# Antibody recognition of the cation efflux protein CusF

CusF is a periplasmic component of bacterial cation efflux systems. The target here, a CusF sequence from Pseudomonadota, was paired with an antibody Fv.

Target sequence: MRKVPPFALAALLALASPAWAQSVKATVTKVDPAAGKVTLDHERIPKLDMDAMTMAYKVKDPAMLKDLKSGDKVEFDVDEAGGQYTVTQIQKAK

Starting Fv: VH: EVQLVESGGGLVQPGGSLRLSCAASGFTFSKDYMNWVRQAPGKGLEWVGQILIKAAGYTTHYAESVKGRFTISRDDSKNSLYLQMNSLKTEDTAVYYCARQDPRRAENFYWGQGTTVTVSS VL: DIVMTQTPLSLSVTPGQPASISCKSSQSLQSSFGINFLNWVLQKPGQSPQRLIYEASKRDSGVPDRFSGSGSGTDFTLKISRVEAEDVGVYYCMQSRVLYTFGQGTKLEIK

Co-folded model of the target and the binder:
Amino acid sequence: MRKVPPFALAALLALASPAWAQSVKATVTKVDPAAGKVTLDHERIPKLDMDAMTMAYKVKDPAMLKDLKSGDKVEFDVDEAGGQYTVTQIQKAK
Amino acid sequence: EVQLVESGGGLVQPGGSLRLSCAASGFTFSKDYMNWVRQAPGKGLEWVGQILIKAAGYTTHYAESVKGRFTISRDDSKNSLYLQMNSLKTEDTAVYYCARQDPRRAENFYWGQGTTVTVSS
Amino acid sequence: DIVMTQTPLSLSVTPGQPASISCKSSQSLQSSFGINFLNWVLQKPGQSPQRLIYEASKRDSGVPDRFSGSGSGTDFTLKISRVEAEDVGVYYCMQSRVLYTFGQGTKLEIK
Repeated sequence: MRKVPPFALAALLALASPAWAQSVKATVTKVDPAAGKVTLDHERIPKLDMDAMTMAYKVKDPAMLKDLKSGDKVEFDVDEAGGQYTVTQIQKAK
Repeated sequence: EVQLVESGGGLVQPGGSLRLSCAASGFTFSKDYMNWVRQAPGKGLEWVGQILIKAAGYTTHYAESVKGRFTISRDDSKNSLYLQMNSLKTEDTAVYYCARQDPRRAENFYWGQGTTVTVSS
Repeated sequence: DIVMTQTPLSLSVTPGQPASISCKSSQSLQSSFGINFLNWVLQKPGQSPQRLIYEASKRDSGVPDRFSGSGSGTDFTLKISRVEAEDVGVYYCMQSRVLYTFGQGTKLEIK
């Protein structure tokens, strides 16, 4: 009982460190390349304490929108800074 | 304590204009979406429109019944929401409520007390 | 626009008896993830509206458990298991899938 190894804690922290980005499932409902925005019907976003909803998001890089269209199933990551939500990764799901 | 107080209602003739205000306190106004909802005498509730936050470019949306005639704006430094109503019709006669909406919550409106607009000749 | 249709528009209930209100939407209110964006709102006499139910079936904080919501897609129901005098007012369904639209309202009275 008193021999919980420090290596188990270190291994857990190392596994928690690799870039598992929060990956959220969504359906694209609109793409606006001129505004650099995508509208997503998405599931709950736990890291932001955000309900499932349909919302328009700015993307970090407009090139992310290149191959997206309404109806596409995607997985995305989103960050919040200063009240602004920005999609940092987005890709079609299989 | 959250408070939303509407003001600026009154009597106006058809074709006239009126500006409503909503004073907010008890929450961080600049982080919430704001809505207008109205209720004609003896009738049900009707959503009028919304304005988003600065980070969303203060985007507005309107019900078809008011599009082109009503304009929603906000002043985050004054914790105030506004409704500019132009080309008023008798059908616009109603109690007007402002309502806050947390952008993280899809359906969570917090309602004000209402102000009455009467459009008649 | 999503049209919301409530039935009945008026309901007179003996205290202690159940009540049921139906709401139909012209389009599905269900998200890609099975969330139904249907809300029930009560406006008591002389008061501002207040939310009772969200996501079709979840009670808001402080709402008595005699209120229950059910349904999915386009067909939804609010039930009050035992109507009390304080339950009088007008009940609205409201969709929040695409902007917002209210039903016509159902006036609940005690007979």

The site combined strand residues, including Thr27, Asp41, Met55 and Tyr85, with loop residues such as Asp49, Met50 and Asp51. Numbering runs sequentially along each chain, rather than by an antibody scheme.

All complexes were modelled and all binding outcomes predicted from them, not measured. Each candidate made one swap in the baseline, the best design up to that point.

## 1. Light-chain Ser32Asp

Ser32Asp in CDR-L1 left predicted binding about the same, and the baseline stood. Serine had hydrogen-bonded to target Thr27 and, through both side chain and backbone, to Asp41. Aspartate kept the Thr27 bond but exchanged the Asp41 bonds for a salt bridge to target Lys73, apparently an even trade.

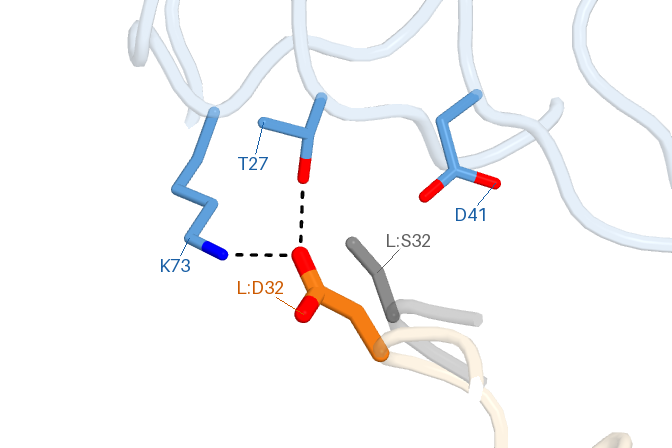
Light-chain Ser32Asp is shown near Thr27, Asp41 and Lys73, with the old side chain gray, the new one orange and target residues blue. These views use one predicted model apiece and draw its polar contacts as dashes; some don't hold up in repeat predictions, and the text doesn't count them.

## 2. Heavy-chain Thr59Ser

Thr59Ser in CDR-H2 made little difference to predicted binding and was not kept. Threonine had only grazed target Lys37, and serine made no steady contact, suggesting that the lost methyl group contributed little.

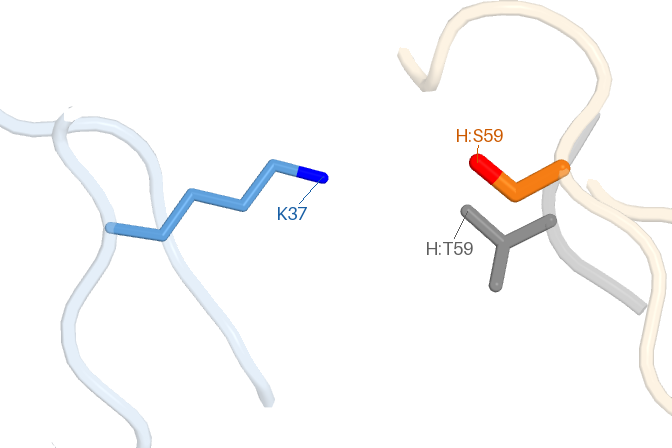
Heavy-chain Thr59Ser is shown with target Lys37.

## 3. Heavy-chain Arg105Tyr

Arg105Tyr in CDR-H3 was predicted to weaken binding greatly and was rejected. Although close to the like-charged target Arg44, arginine had formed salt bridges with Asp49 and Asp51 and a hydrogen bond to the Asp49 backbone. Losing a positive charge beside this acidic loop may have been costly, but the candidate could not be placed reliably, leaving its contacts unknown.

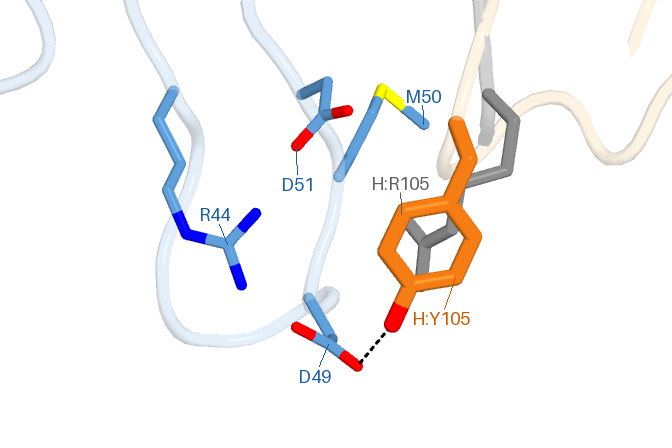
Heavy-chain Arg105Tyr is shown with target Arg44, Asp49, Met50 and Asp51.

## 4. Light-chain Ser32Lys

With Ser32Lys, the Fv was predicted to bind far more weakly, so serine stayed. Modelling gave no trustworthy arrangement of the complex. Lysine may have been too long to reproduce serine's hydrogen bonds to target Thr27 and Asp41 and, unlike aspartate, could not compensate by pairing with Lys73.

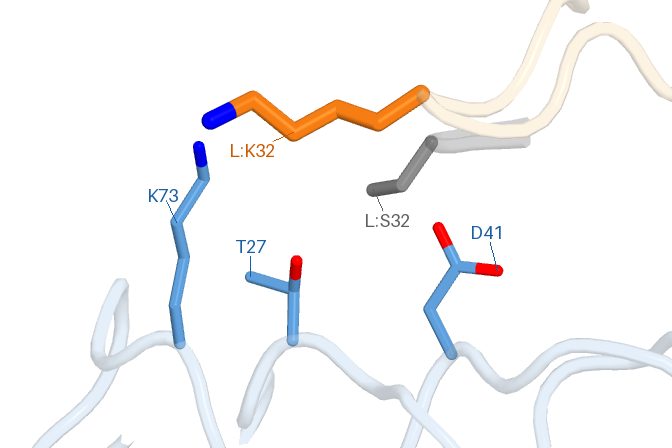
Light-chain Ser32Lys is shown with target Thr27, Asp41 and Lys73.

## 5. Heavy-chain Ala56Phe

Ala56Phe in CDR-H2 was predicted to boost binding greatly and entered the baseline. Alanine had scarcely reached target Lys37, whereas phenylalanine nestled against Met50, Met55, Tyr57 and Tyr85. Flexible methionines and aromatic tyrosines suit a nonpolar ring, and burying that surface probably drove the gain.

Other contacts changed too. Heavy-chain Tyr33 met target Met55, while heavy-chain Ala55 left target Gln84 to rest against Tyr85 and share a backbone hydrogen bond with it.

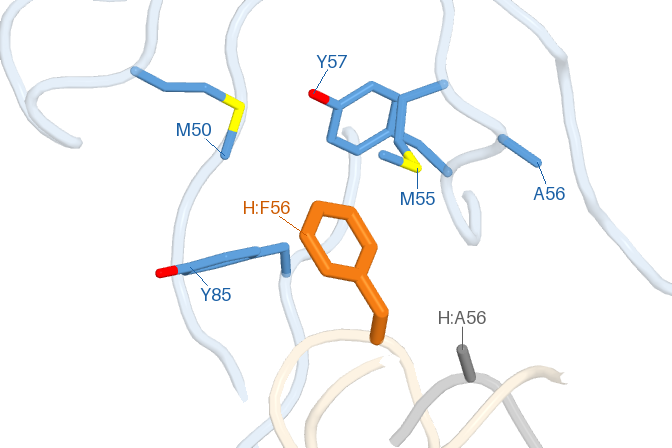
Heavy-chain Ala56Phe is shown with target Met50, Met55, Ala56, Tyr57 and Tyr85.

## 6. Heavy-chain Arg105His

Arg105His was predicted to strengthen binding and was carried forward. In the baseline containing heavy-chain Phe56, arginine no longer made its original salt bridges and only brushed target Asp51. Histidine made similarly faint contact with Asp49 and Asp51, so the contacts did not explain the gain.

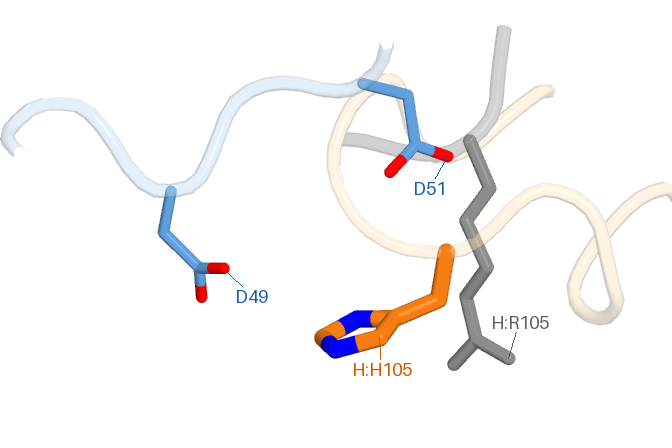
Heavy-chain Arg105His is shown with target Asp49 and Asp51.

## 7. Heavy-chain Phe56Ala

The reversal Phe56Ala was predicted to diminish binding sharply, and phenylalanine remained. The ring's contacts with target Met50, Met55, Tyr57 and Tyr85 gave way to a glancing touch on Lys37. Heavy-chain Leu52 also lost target Met55, and heavy-chain Glu107 came near the like-charged target Asp51. The result supported the value of filling the hydrophobic patch.

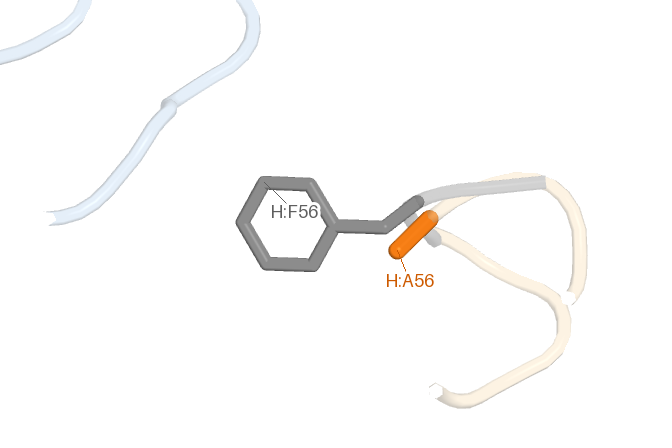
Heavy-chain Phe56Ala is shown with the old binder overlaid on the new pose and no target residue near enough to draw.

## 8. Heavy-chain Ala55Pro

Predicted binding was essentially unchanged by Ala55Pro in CDR-H2, which was not adopted. Both residues lay against target Tyr85 and made a backbone hydrogen bond to it. Since proline has no amide hydrogen, that bond presumably used the binder's carbonyl oxygen.

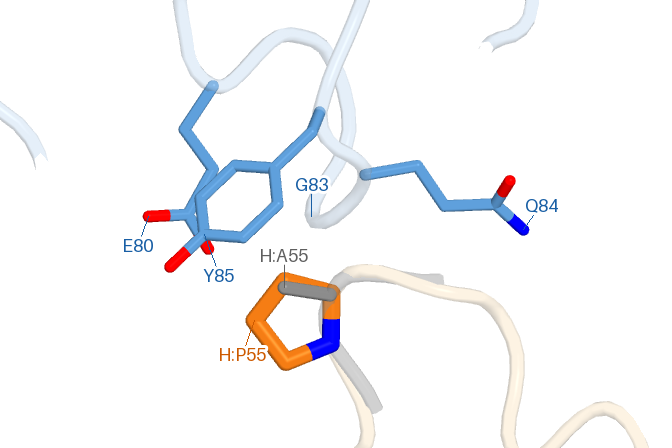
Heavy-chain Ala55Pro is shown with target Glu80, Gly83, Gln84 and Tyr85.

## 9. Heavy-chain Phe56Tyr

The Phe56Tyr candidate was predicted to bind much more weakly and was set aside. Of phenylalanine's target partners, tyrosine retained only Met55. Heavy-chain Ala55 lost its hold on target Tyr85 and returned to Gln84, and heavy-chain Leu52 parted from target Met55. New contacts from heavy-chain Arg104 to target Met50 and Asp51 did not make up the difference. A hydroxyl is costly to bury without a partner, which may have displaced the ring.

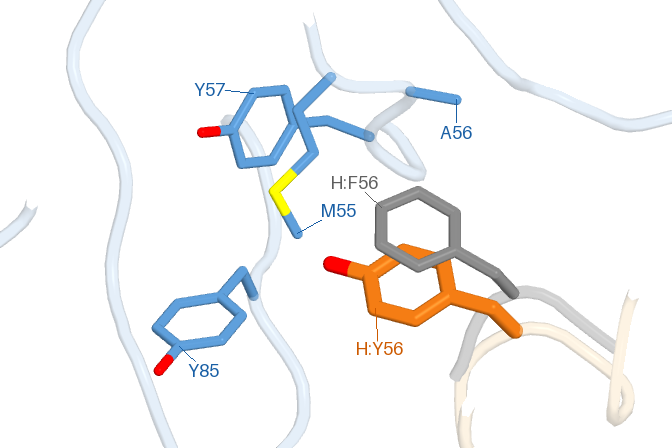
Heavy-chain Phe56Tyr is shown with target Met55, Ala56, Tyr57 and Tyr85, the old binder overlaid on the new pose.

## 10. Light-chain Ser31Pro

Ser31Pro in CDR-L1 was predicted to weaken binding severely and was dropped. Proline pressed against target Asp41, which serine had only skimmed, and light-chain Phe37 gained contact with target Met53. These additions did not account for the loss. Proline may have strained the loop next to the hydrogen-bonding light-chain Ser32.

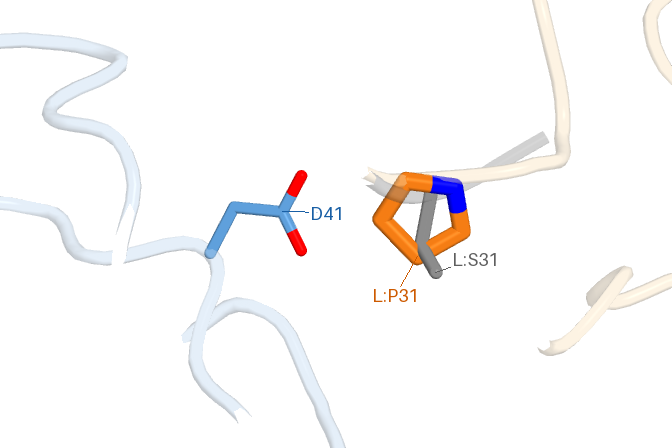
Light-chain Ser31Pro is shown with target Asp41.

## 11. Heavy-chain Gly57Thr

Gly57Thr in CDR-H2 had no clear effect on predicted binding, so glycine stayed. Threonine turned a marginal contact with target Gln84 into a closer fit, but leaning on that flexible, polar side chain seemed to offer little.

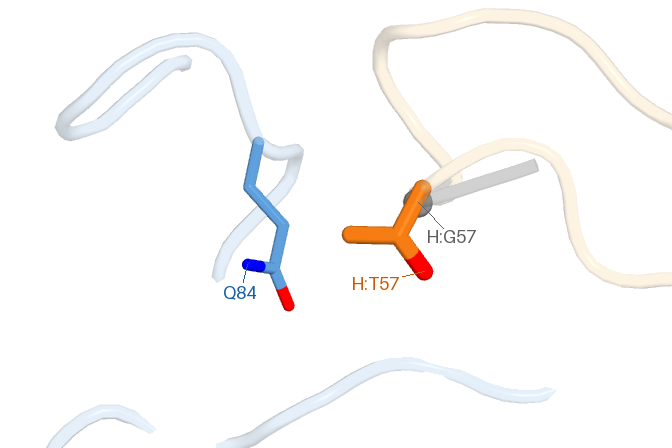
Heavy-chain Gly57Thr is shown with target Gln84.

## 12. Heavy-chain Gly57Asn

The Gly57Asn candidate was predicted to bind about as tightly as the baseline and did not replace it. Where glycine had hardly met target Gln84, asparagine lay against it and added a hydrogen bond. That bond may merely have replaced one to water.

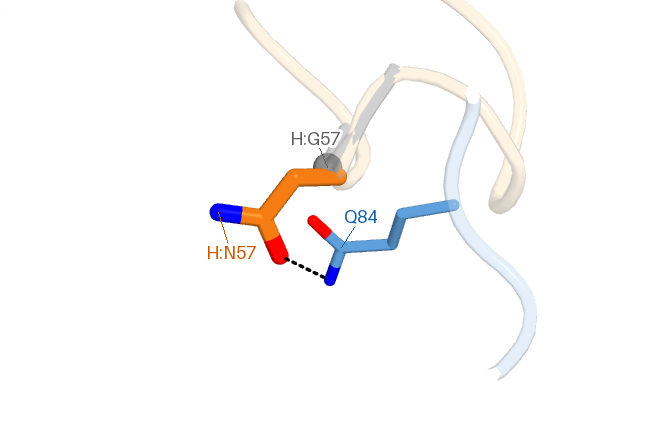
Heavy-chain Gly57Asn is shown with target Gln84.

## 13. Light-chain Ile35Glu

Ile35Glu in CDR-L1 was predicted to diminish binding greatly and was discarded. Both residues made only slight contact with target Ala52, so the contacts left the loss unexplained. Possible causes included a negative charge near the target's acidic loop or poorer support for CDR-L1.

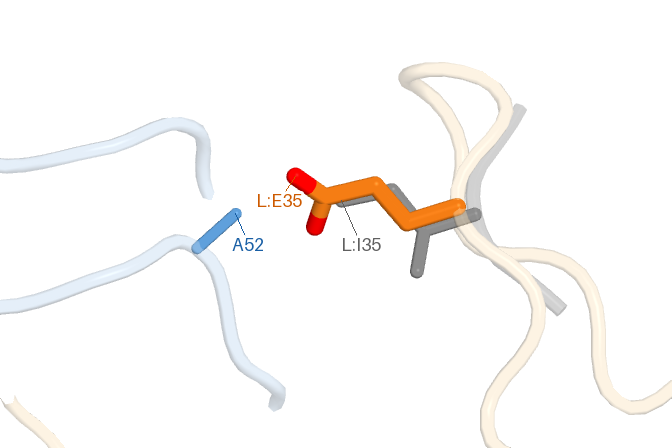
Light-chain Ile35Glu is shown with target Ala52.

## 14. Heavy-chain Gly57Ile

With Gly57Ile, predicted binding held level, and the baseline was retained. Isoleucine sat more closely against target Gln84 than glycine had. As with threonine and asparagine, the added contact appeared to bring no net benefit.

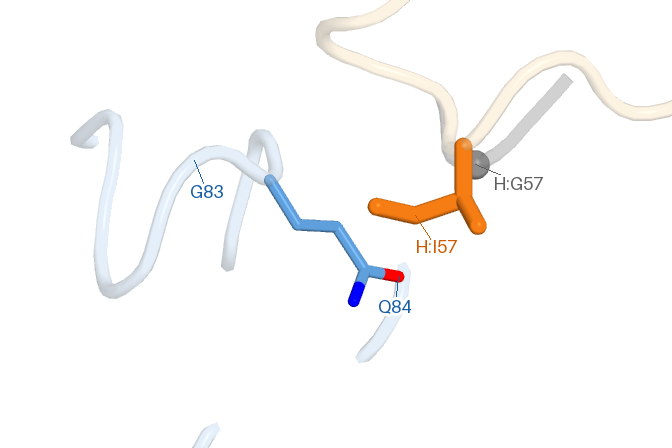
Heavy-chain Gly57Ile is shown with target Gly83 and Gln84.

## 15. Heavy-chain Tyr33Phe

With Tyr33Phe in CDR-H1, the Fv was predicted to bind more tightly and became the baseline. Either ring rested on target Met55, and heavy-chain Leu52 lost its contact with that residue, so the contacts alone did not explain the gain. Removing the hydroxyl may have made the ring easier to bury beside methionine.

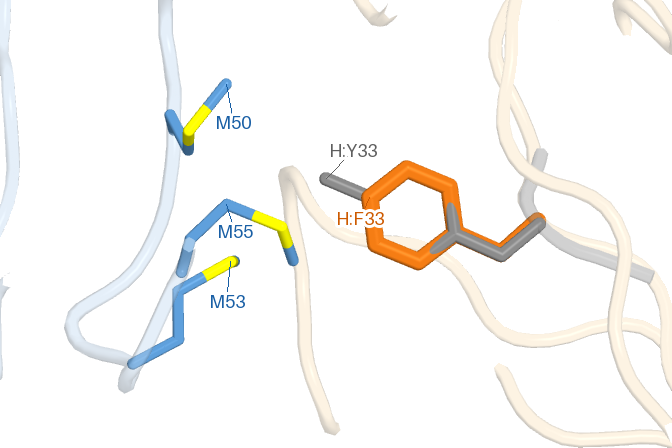
Heavy-chain Tyr33Phe is shown with target Met50, Met53 and Met55.

## 16. Heavy-chain Phe56Leu

Phe56Leu left predicted binding roughly unchanged, and phenylalanine was kept. Leucine lost target Met50 but held Met55, Tyr57 and Tyr85. Meanwhile, heavy-chain Phe33 reached target Met53 and heavy-chain Leu52 regained target Met55. In this baseline, nonpolar bulk seemed to matter more than aromaticity.

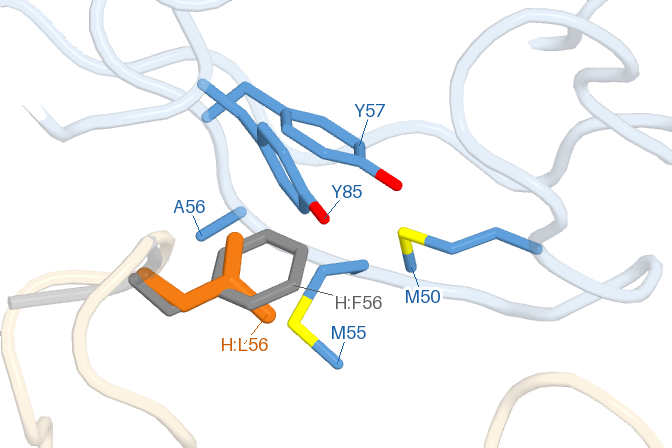
Heavy-chain Phe56Leu is shown with target Met50, Met55, Ala56, Tyr57 and Tyr85.

## The final design and what CusF favored

Candidate 15 was the best overall. It carried heavy-chain Tyr33Phe/Ala56Phe/Arg105His and was predicted to bind far more tightly than the starting Fv, with a confidently modelled interface.

Final Fv: VH: EVQLVESGGGLVQPGGSLRLSCAASGFTFSKDFMNWVRQAPGKGLEWVGQILIKAFGYTTHYAESVKGRFTISRDDSKNSLYLQMNSLKTEDTAVYYCARQDPRHAENFYWGQGTTVTVSS VL: DIVMTQTPLSLSVTPGQPASISCKSSQSLQSSFGINFLNWVLQKPGQSPQRLIYEASKRDSGVPDRFSGSGSGTDFTLKISRVEAEDVGVYYCMQSRVLYTFGQGTKLEIK

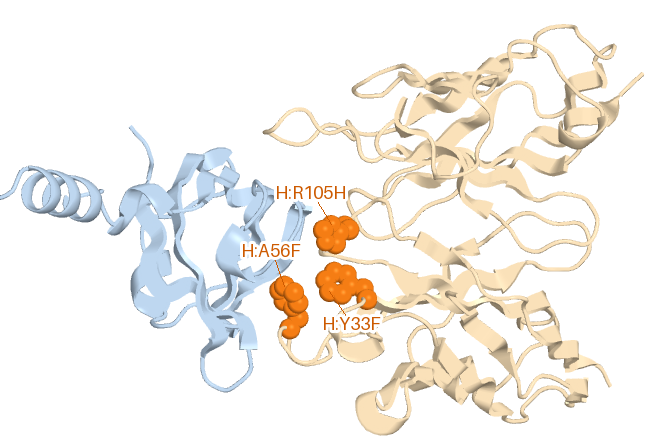
The whole final complex is shown with the target pale blue, the binder pale orange and side chains that differ from the start as orange spheres.

The predictions favored a bulky nonpolar side chain, phenylalanine or leucine, at heavy-chain position 56, against target Met55, Tyr57 and Tyr85. They also preferred phenylalanine to tyrosine at heavy-chain position 33 and, with heavy-chain Phe56 present, histidine to arginine at 105. Backbone hydrogen bonds linked heavy-chain Ala55 to target Tyr85, heavy-chain Pro103 and Ala106 to target Asp51, and heavy-chain Arg104 to target Arg44.

Light-chain position 32 suited a short polar residue, serine or aspartate, able to bond to target Thr27. Light-chain Phe33 lay against target Lys25, Ala26, His42 and Glu43, and light-chain Arg97 formed a salt bridge with target Asp41, although neither position was varied.

The swaps tried at heavy-chain positions 55, 57 and 59 brought no predicted gain. The predictions argued against alanine or tyrosine at heavy-chain position 56, tyrosine at 105 where arginine was making salt bridges, and light-chain Pro31, Lys32 or Glu35. Overall, they favored covering the methionine-rich patch with nonpolar side chains while preserving CDR-L1.